# Editing a minibinder against a bacterial HEPN domain protein

The starting design is an 85-residue minibinder that sets three helices and a loop against a largely helical face of its target, a bacterial HEPN domain-containing protein.

Starting design: SLIDRMSPLQRERMAQLRQAIPNVLQEARDGGGMSKERKERILIQAVFIEMLIPQVEFGEDPRANSGLFRSLIEEERAARRRAQQ

Target: MKHNDKNKAALIQYRIEQANNTIETVLLLIENDKYNAAVNRIYYGMFYILLAIAVKTGFETSKHQQLIGWFNKTFIKEDILPKRFGKTISQVFKSRQISDYEAFVEFEKKEVLQLFEDMKDFIKTLEEYLKNN

Co-folded model of the target and the binder:
Amino acid sequence: MKHNDKNKAALIQYRIEQANNTIETVLLLIENDKYNAAVNRIYYGMFYILLAIAVKTGFETSKHQQLIGWFNKTFIKEDILPKRFGKTISQVFKSRQISDYEAFVEFEKKEVLQLFEDMKDFIKTLEEYLKNN
Amino acid sequence: SLIDRMSPLQRERMAQLRQAIPNVLQEARDGGGMSKERKERILIQAVFIEMLIPQVEFGEDPRANSGLFRSLIEEERAARRRAQQ
């Protein structure tokens, strides 16, 4: 009970730190015109904060689509978190797959900057959810 | 999970990689007097480390990011060539 709660809290904090470290990486990538890498890191930062939510609730998966599906069913469909985040994670997951599948197709800076703002909004809001729930 | 199946040596290396990321990012950000191409190479190294995390922690297929991996290798080589006189 107390010991299990401390281990769970430590893992949640680790996933939050992963997400925030990824924000730092994205900022540096954008500043250095590394847009495909930035899109990839944008997705993984959001993936890490979703893992923090999953740890909090006891949901376990290592599959990206299972995690996203669970998030949409549990939090978006039930109006626990804003519907825009379901759209955000779906868009970024698709963009990450495009960035990897078509390695030489460049994202425009304006597009990447918008995805980065969406990433920061997503991570900050879910981090606040974790603190208050 | 993949972490539970890791050997003690693998877990130690994973912990070292995780601790290295903030330091590498800080060096890329604050490298006073550092050339642009060296800063770029350090940033690419940070991304390589970050791409290893899902492979170690979740058993993610290394090919999941193969296109980006190849692109970053090419960019690292280009940065190295620019650093040479």

The binder's second helix supplies much of the interface, placing Leu43 and Val47 against target Leu29, Glu50 against target Arg41, and Phe58 against target Phe47 and Leu51. Its first helix reaches target Tyr14 and Glu24, while the loop and third helix meet target Tyr44, Arg96 and Asp100. All structures and effects on binding here are computed predictions, not measurements.

## 1. Candidate p.Arg18Lys, p.Glu75Lys

What happens with lysine in both the first and third helices?

Prediction: The candidate is inferior by the score. Lys18 still rests on target Tyr14 but lacks arginine's hydrogen bond to it. Lys75 gives up a salt bridge to target Lys34, whose charge it now shares. Either loss could be responsible.

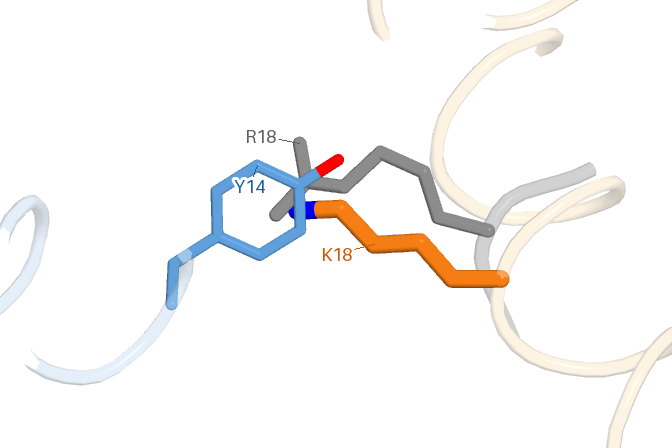
Binder edit p.Arg18Lys beside target Tyr14, with the old side chain gray, the new one orange and the target blue. Here and below, any dashes link polar atoms that lie close in one sampled model; the description keeps to bonds found in a majority of the models.

## 2. Candidate p.Arg29Trp, p.Ile53Phe

How does the starting design respond to two new aromatic side chains?

Prediction: The pair is predicted to diminish binding greatly, and no reliable binding arrangement emerges. Tryptophan cannot reproduce Arg29's salt bridge to target Glu24, and phenylalanine may crowd a spot where Ile53 only grazes the target.

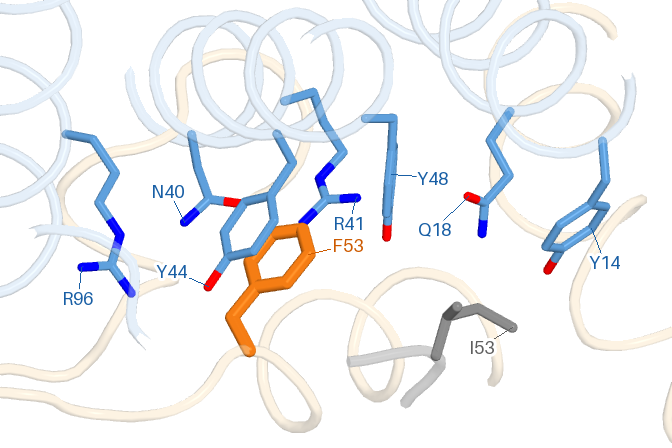
Edit p.Ile53Phe, overlaid on the starting pose, near target Tyr14, Gln18 and Tyr48.

## 3. Candidate p.Leu43Ala, p.Ala46Leu

What if a leucine moves one turn along the second helix?

Prediction: This candidate is superior by the score. Leu46 reaches target Thr25, where alanine makes no lasting contact, and the smaller Ala43 still meets target Leu28 and Leu29. In the first helix, Leu25 leaves target Thr25 and, together with Ile21, settles against target Asn21. The relocated bulk probably fits the target helix better. Both edits enter the working design.

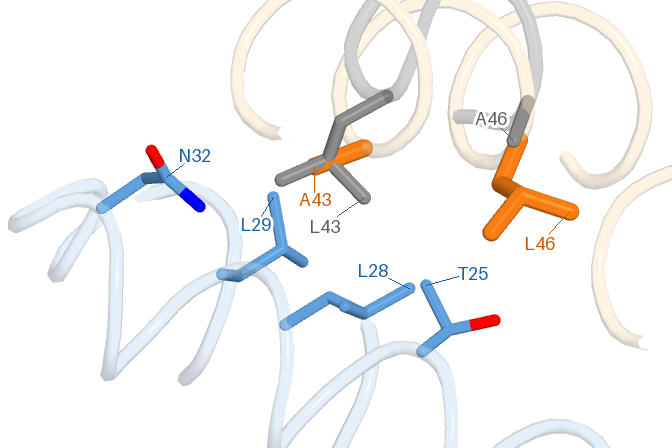
Edits p.Leu43Ala and p.Ala46Leu with target Thr25, Leu28, Leu29 and Asn32.

## 4. Candidate p.Lys39Ser, p.Ile42Val, p.Glu60Gly, p.Ala64Glu

What comes of relocating the loop's glutamate while shortening two helix side chains?

Prediction: Binding is predicted to diminish sharply. Glu64 takes over Glu60's bonds to target Tyr44 and Arg96, and Ser39 bonds to target Asn32. However, Gly67 and Leu68 lose their backbone hydrogen bonds to target Asp100, suggesting that the altered loop seats the third helix less well.

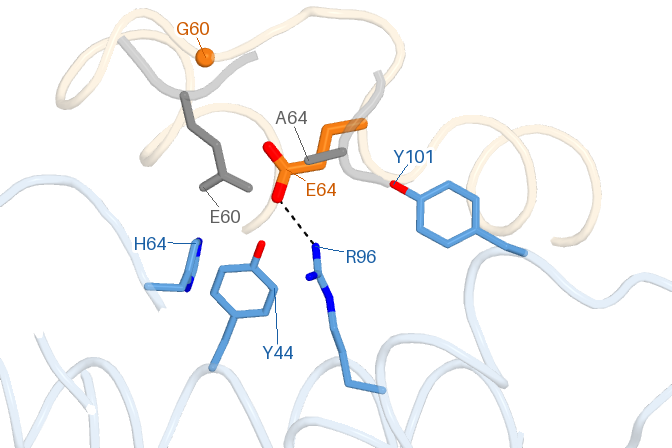
Edits p.Ala64Glu and p.Glu60Gly with target Tyr44, His64 and Arg96.

## 5. Candidate p.Ala28Gly, p.Ile44Met, p.Glu57Asp, p.Glu75Asp

How do two shorter acids fare alongside a new glycine and methionine?

Prediction: By the score, the result is far inferior. Both aspartates keep their salt bridges, but Asp57 loses contact with target Tyr14, and Phe58 leaves target Arg15. Shorter reach may matter, as may glycine's tendency to loosen a helix.

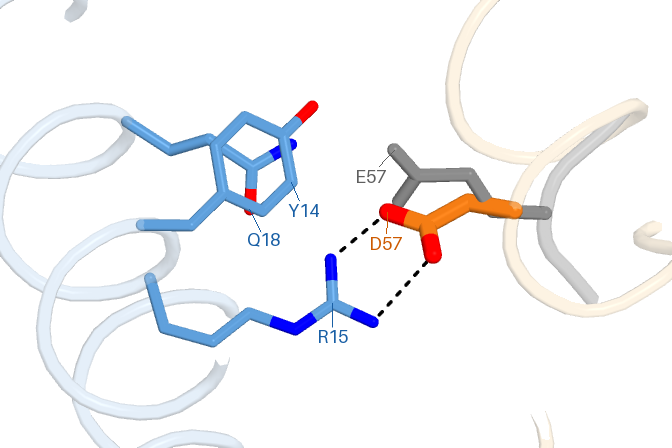
Edit p.Glu57Asp with target Tyr14, Arg15 and Gln18.

## 6. Candidate p.Arg29Lys, p.Ile42Glu, p.Leu46Val, p.Glu50Lys

What follows from a set that turns position 50 from acidic to basic?

Prediction: These edits are predicted to diminish binding severely, leaving the binder's placement uncertain. Lys50 would bring positive charge to target Arg41 in place of a salt bridge. Repulsion is plausible, though the other edits may contribute.

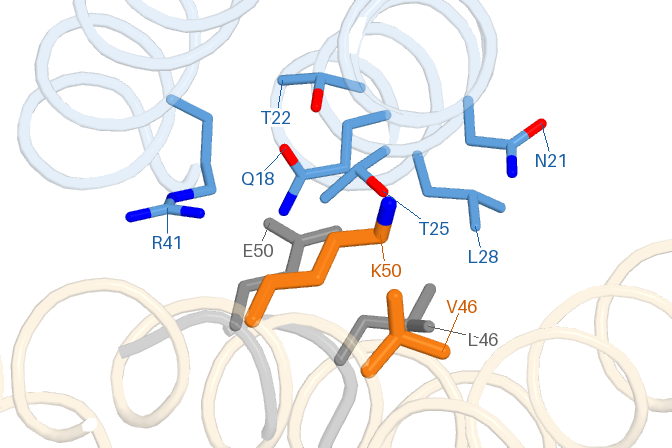
Edits p.Glu50Lys and p.Leu46Val with target Thr25, Leu28 and Arg41.

## 7. Candidate p.Lys39Arg, p.Glu40Leu

How do arginine and leucine serve early in the second helix?

Prediction: The score rates this pair inferior. Arg39 gains a salt bridge to target Glu31, while Leu40 stays against target Lys34 but cannot pair with its charge. Farther along, Pro54 loses its packing against target Tyr44. Which change matters most is unclear.

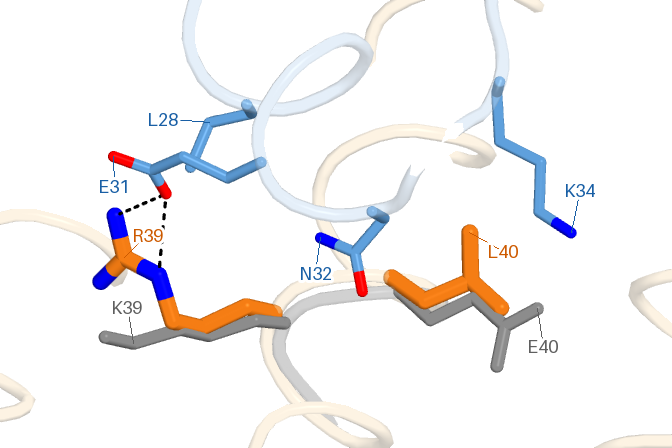
Edits p.Glu40Leu and p.Lys39Arg with target Glu31, Asn32 and Lys34.

## 8. Candidate p.Leu25His, p.Ala43Glu, p.Ile53Leu, p.Glu75Lys

What if edits across all three helices include polar groups at positions 25 and 43?

Prediction: The candidate is far inferior by the score, with no dependable model of the complex. Glu43 would put a charge against nonpolar target Leu28 and Leu29, and Lys75 again removes an acidic partner of target Lys34. Both are plausible costs.

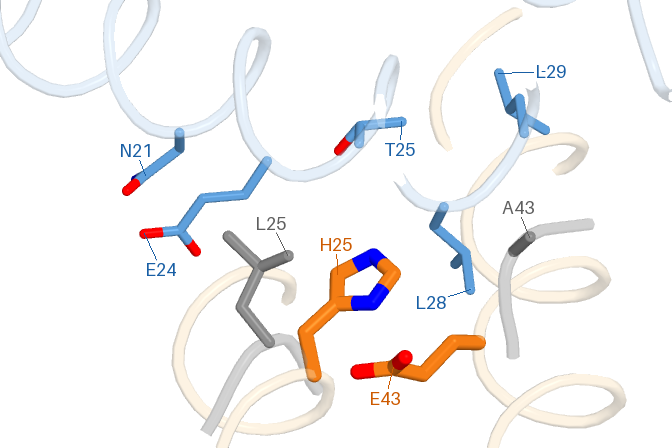
Edits p.Leu25His and p.Ala43Glu with target Asn21, Glu24, Leu28 and Leu29.

## 9. Candidate p.Arg29Glu, p.Gly67Glu

What do two added glutamates do?

Prediction: They are predicted to diminish binding markedly, and the binder finds no convincing position. Glu29 would face a like charge in target Glu24. A side chain at position 67 could also disturb the backbone bond to target Asp100, another acid.

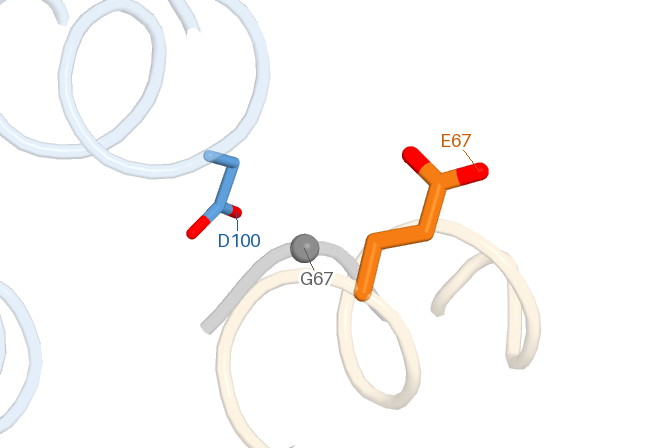
Edit p.Gly67Glu with target Asp100.

## 10. Candidate p.Lys36Thr, p.Met51Tyr

What is the effect of editing two residues on the interface's fringe?

Prediction: By the score, this candidate is far inferior. Old and new side chains alike only brush the target, yet the binder's loop loses hydrogen bonds from Ala64 to target Arg96 and from Asn65 to target Tyr44. The edited residues' own contacts do not explain the drop.

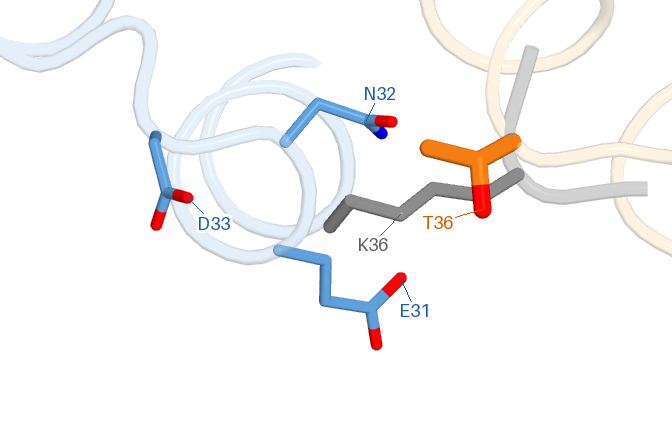
Edit p.Lys36Thr with target Glu31, Asn32 and Asp33.

## 11. Candidate p.Glu40His, p.Glu50Met, p.Glu57Ala, p.Glu60Tyr

How does the working design respond when four glutamates are replaced?

Prediction: Binding is predicted to diminish steeply, and no trustworthy pose results. These acids form salt bridges with target Lys34, Arg41, Arg15 and Arg96, respectively, so the edits probably erase much of the charge match.

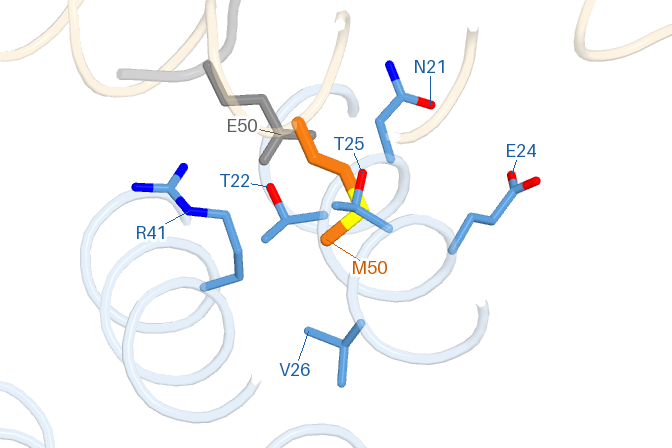
Edit p.Glu50Met, overlaid on the working design's pose, near target Thr25 and Arg41.

## 12. Candidate p.Met14Leu, p.Lys36Glu, p.Pro54Asn, p.Ala64Arg

What happens when a helix proline becomes asparagine, with three accompanying edits?

Prediction: The set is predicted to boost binding. Asn54 keeps proline's contact with target Tyr44 and adds hydrogen bonds to target Arg41 and Tyr48, while Phe58 gains packing against that same Tyr48. Arg64 loses alanine's backbone bond to target Arg96, and Leu14 and Glu36 make little or no contact. The new amide's bonds may help, but no edit is tested alone. All four join the working design.

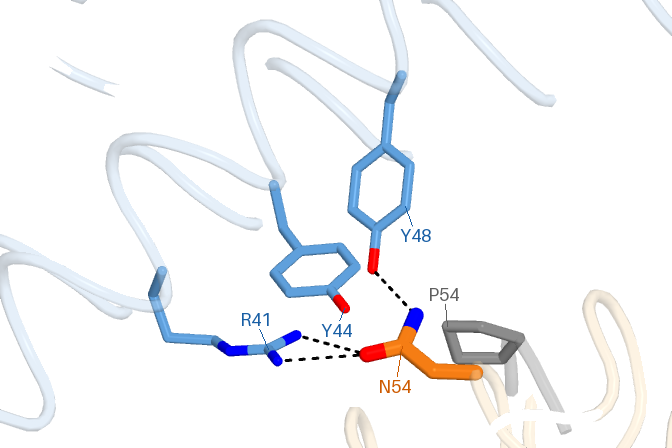
Edit p.Pro54Asn with target Arg41, Tyr44 and Tyr48.

## 13. Candidate p.Glu40Leu, p.Phe69Leu

How does leucine at position 40 fare with another at 69?

Prediction: The score is essentially unchanged. Leu40 forfeits the salt bridge to target Lys34, while Lys39 gains one to target Glu31, perhaps compensating. Position 69 has no stable target contact either way. Neither edit is kept.

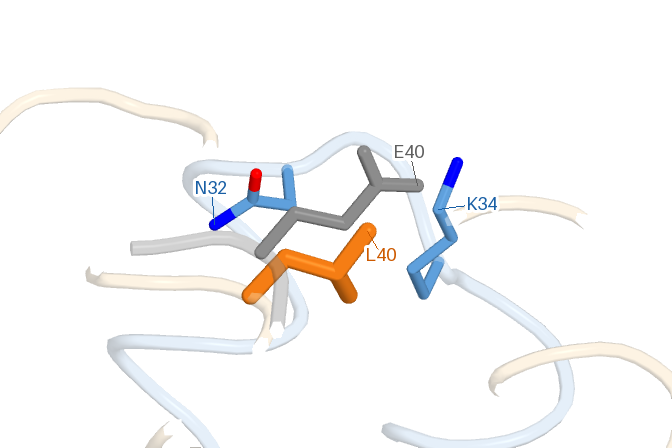
Edit p.Glu40Leu with target Asn32 and Lys34.

## 14. Candidate p.Leu25Gln, p.Leu46Ser, p.Asn54Trp, p.Phe58Trp

What if two leucines turn polar and two tryptophans enter the second helix?

Prediction: The combination is far inferior by the score. The binder shifts, with Trp54 covering target Phe47 and Tyr48 but lacking asparagine's hydrogen bonds. Trp58 leaves phenylalanine's nonpolar patch for target Ser62. The two large rings may not fit together, and Gln25's new hydrogen bonds apparently do not compensate.

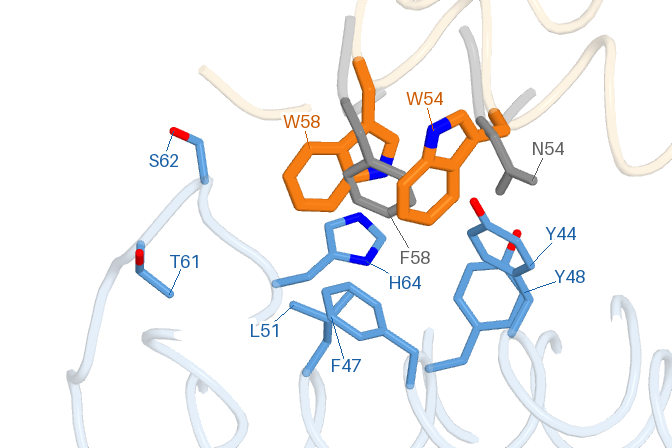
Edits p.Phe58Trp and p.Asn54Trp with target Tyr44, Phe47, Tyr48 and Ser62.

## 15. Candidate p.Ile21Met, p.Ala28Val, p.Ile42Leu, p.Leu72Val

What results from exchanging four nonpolar side chains for others?

Prediction: The exchanges are predicted to diminish binding. Val28 gains contact with target Leu28, but Met21 lets go of target Asn21, and Arg18 loses its hydrogen bond to target Tyr14. With gains and losses mixed, the contacts give no clear cause.

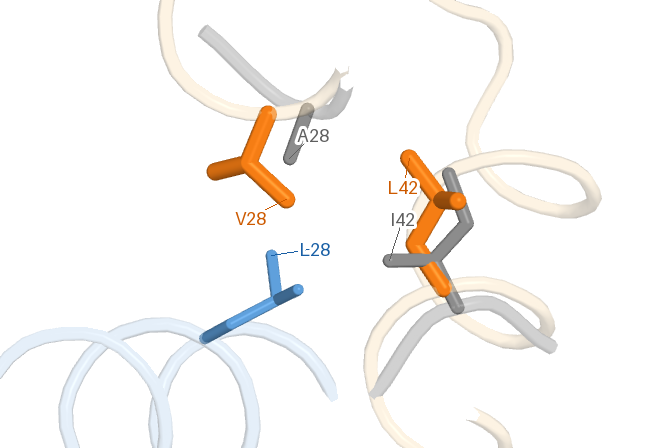
Edits p.Ala28Val and p.Ile42Leu with target Leu28.

## 16. Candidate p.Ala43Phe, p.Glu60Phe

How does phenylalanine suit the second helix and the loop?

Prediction: This pair is far inferior by the score, and its docking is unresolved. Phe43 may be too bulky beside target Leu28 and Leu29, while Phe60 cannot make glutamate's hydrogen bonds to target Tyr44 and His64.

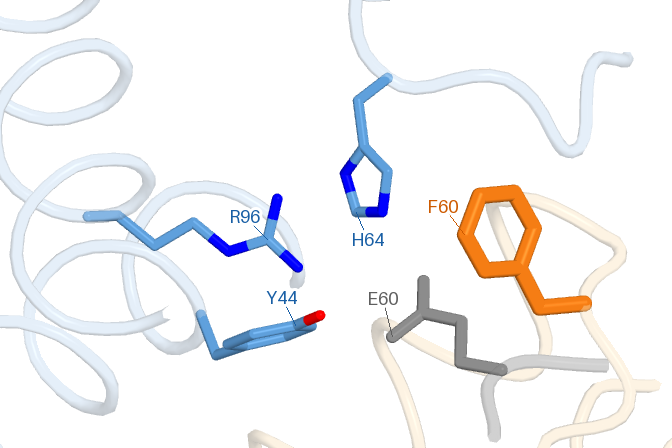
Edit p.Glu60Phe, overlaid on the working design's pose, near target Tyr44, His64 and Arg96.

## What does this target want from a binder?

The best design is candidate 12, far superior to the start by the score. It carries p.Met14Leu, p.Lys36Glu, p.Leu43Ala, p.Ala46Leu, p.Pro54Asn and p.Ala64Arg.

Final design: SLIDRMSPLQRERLAQLRQAIPNVLQEARDGGGMSEERKERIAIQLVFIEMLINQVEFGEDPRRNSGLFRSLIEEERAARRRAQQ

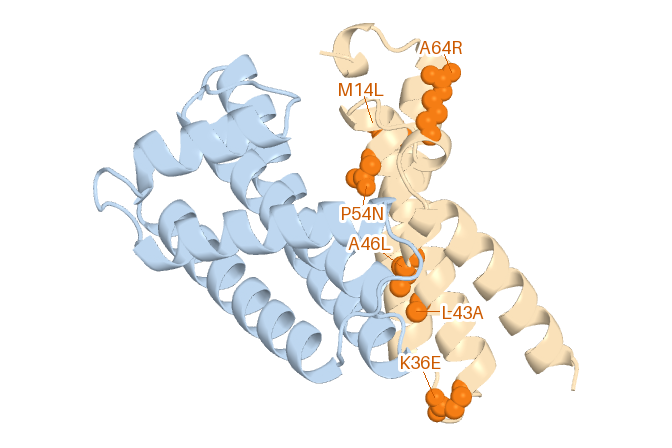
The final complex, with the target pale blue, the binder pale orange and side chains that differ from the start as orange spheres.

The predictions favor matched charges: binder Glu50, Glu57 and Glu75 opposite target Arg41, Arg15 and Lys34, and binder Arg29 opposite target Glu24. Binder Glu40 appears more replaceable. For packing, they favor a small Ala43 paired with Leu46 along target Thr25, Leu28 and Leu29, and Phe58 on target Phe47, Tyr48 and Leu51. The target's tyrosines appear to suit hydrogen-bonding partners, supplied by binder Arg18, Asn54 and Glu60.

The predictions disfavor reversing the paired charges, placing an acid or a ring at binder position 43, putting tryptophans at 54 and 58, and stripping Glu60 from the loop. Because every candidate combines edits, each single-position preference remains an inference.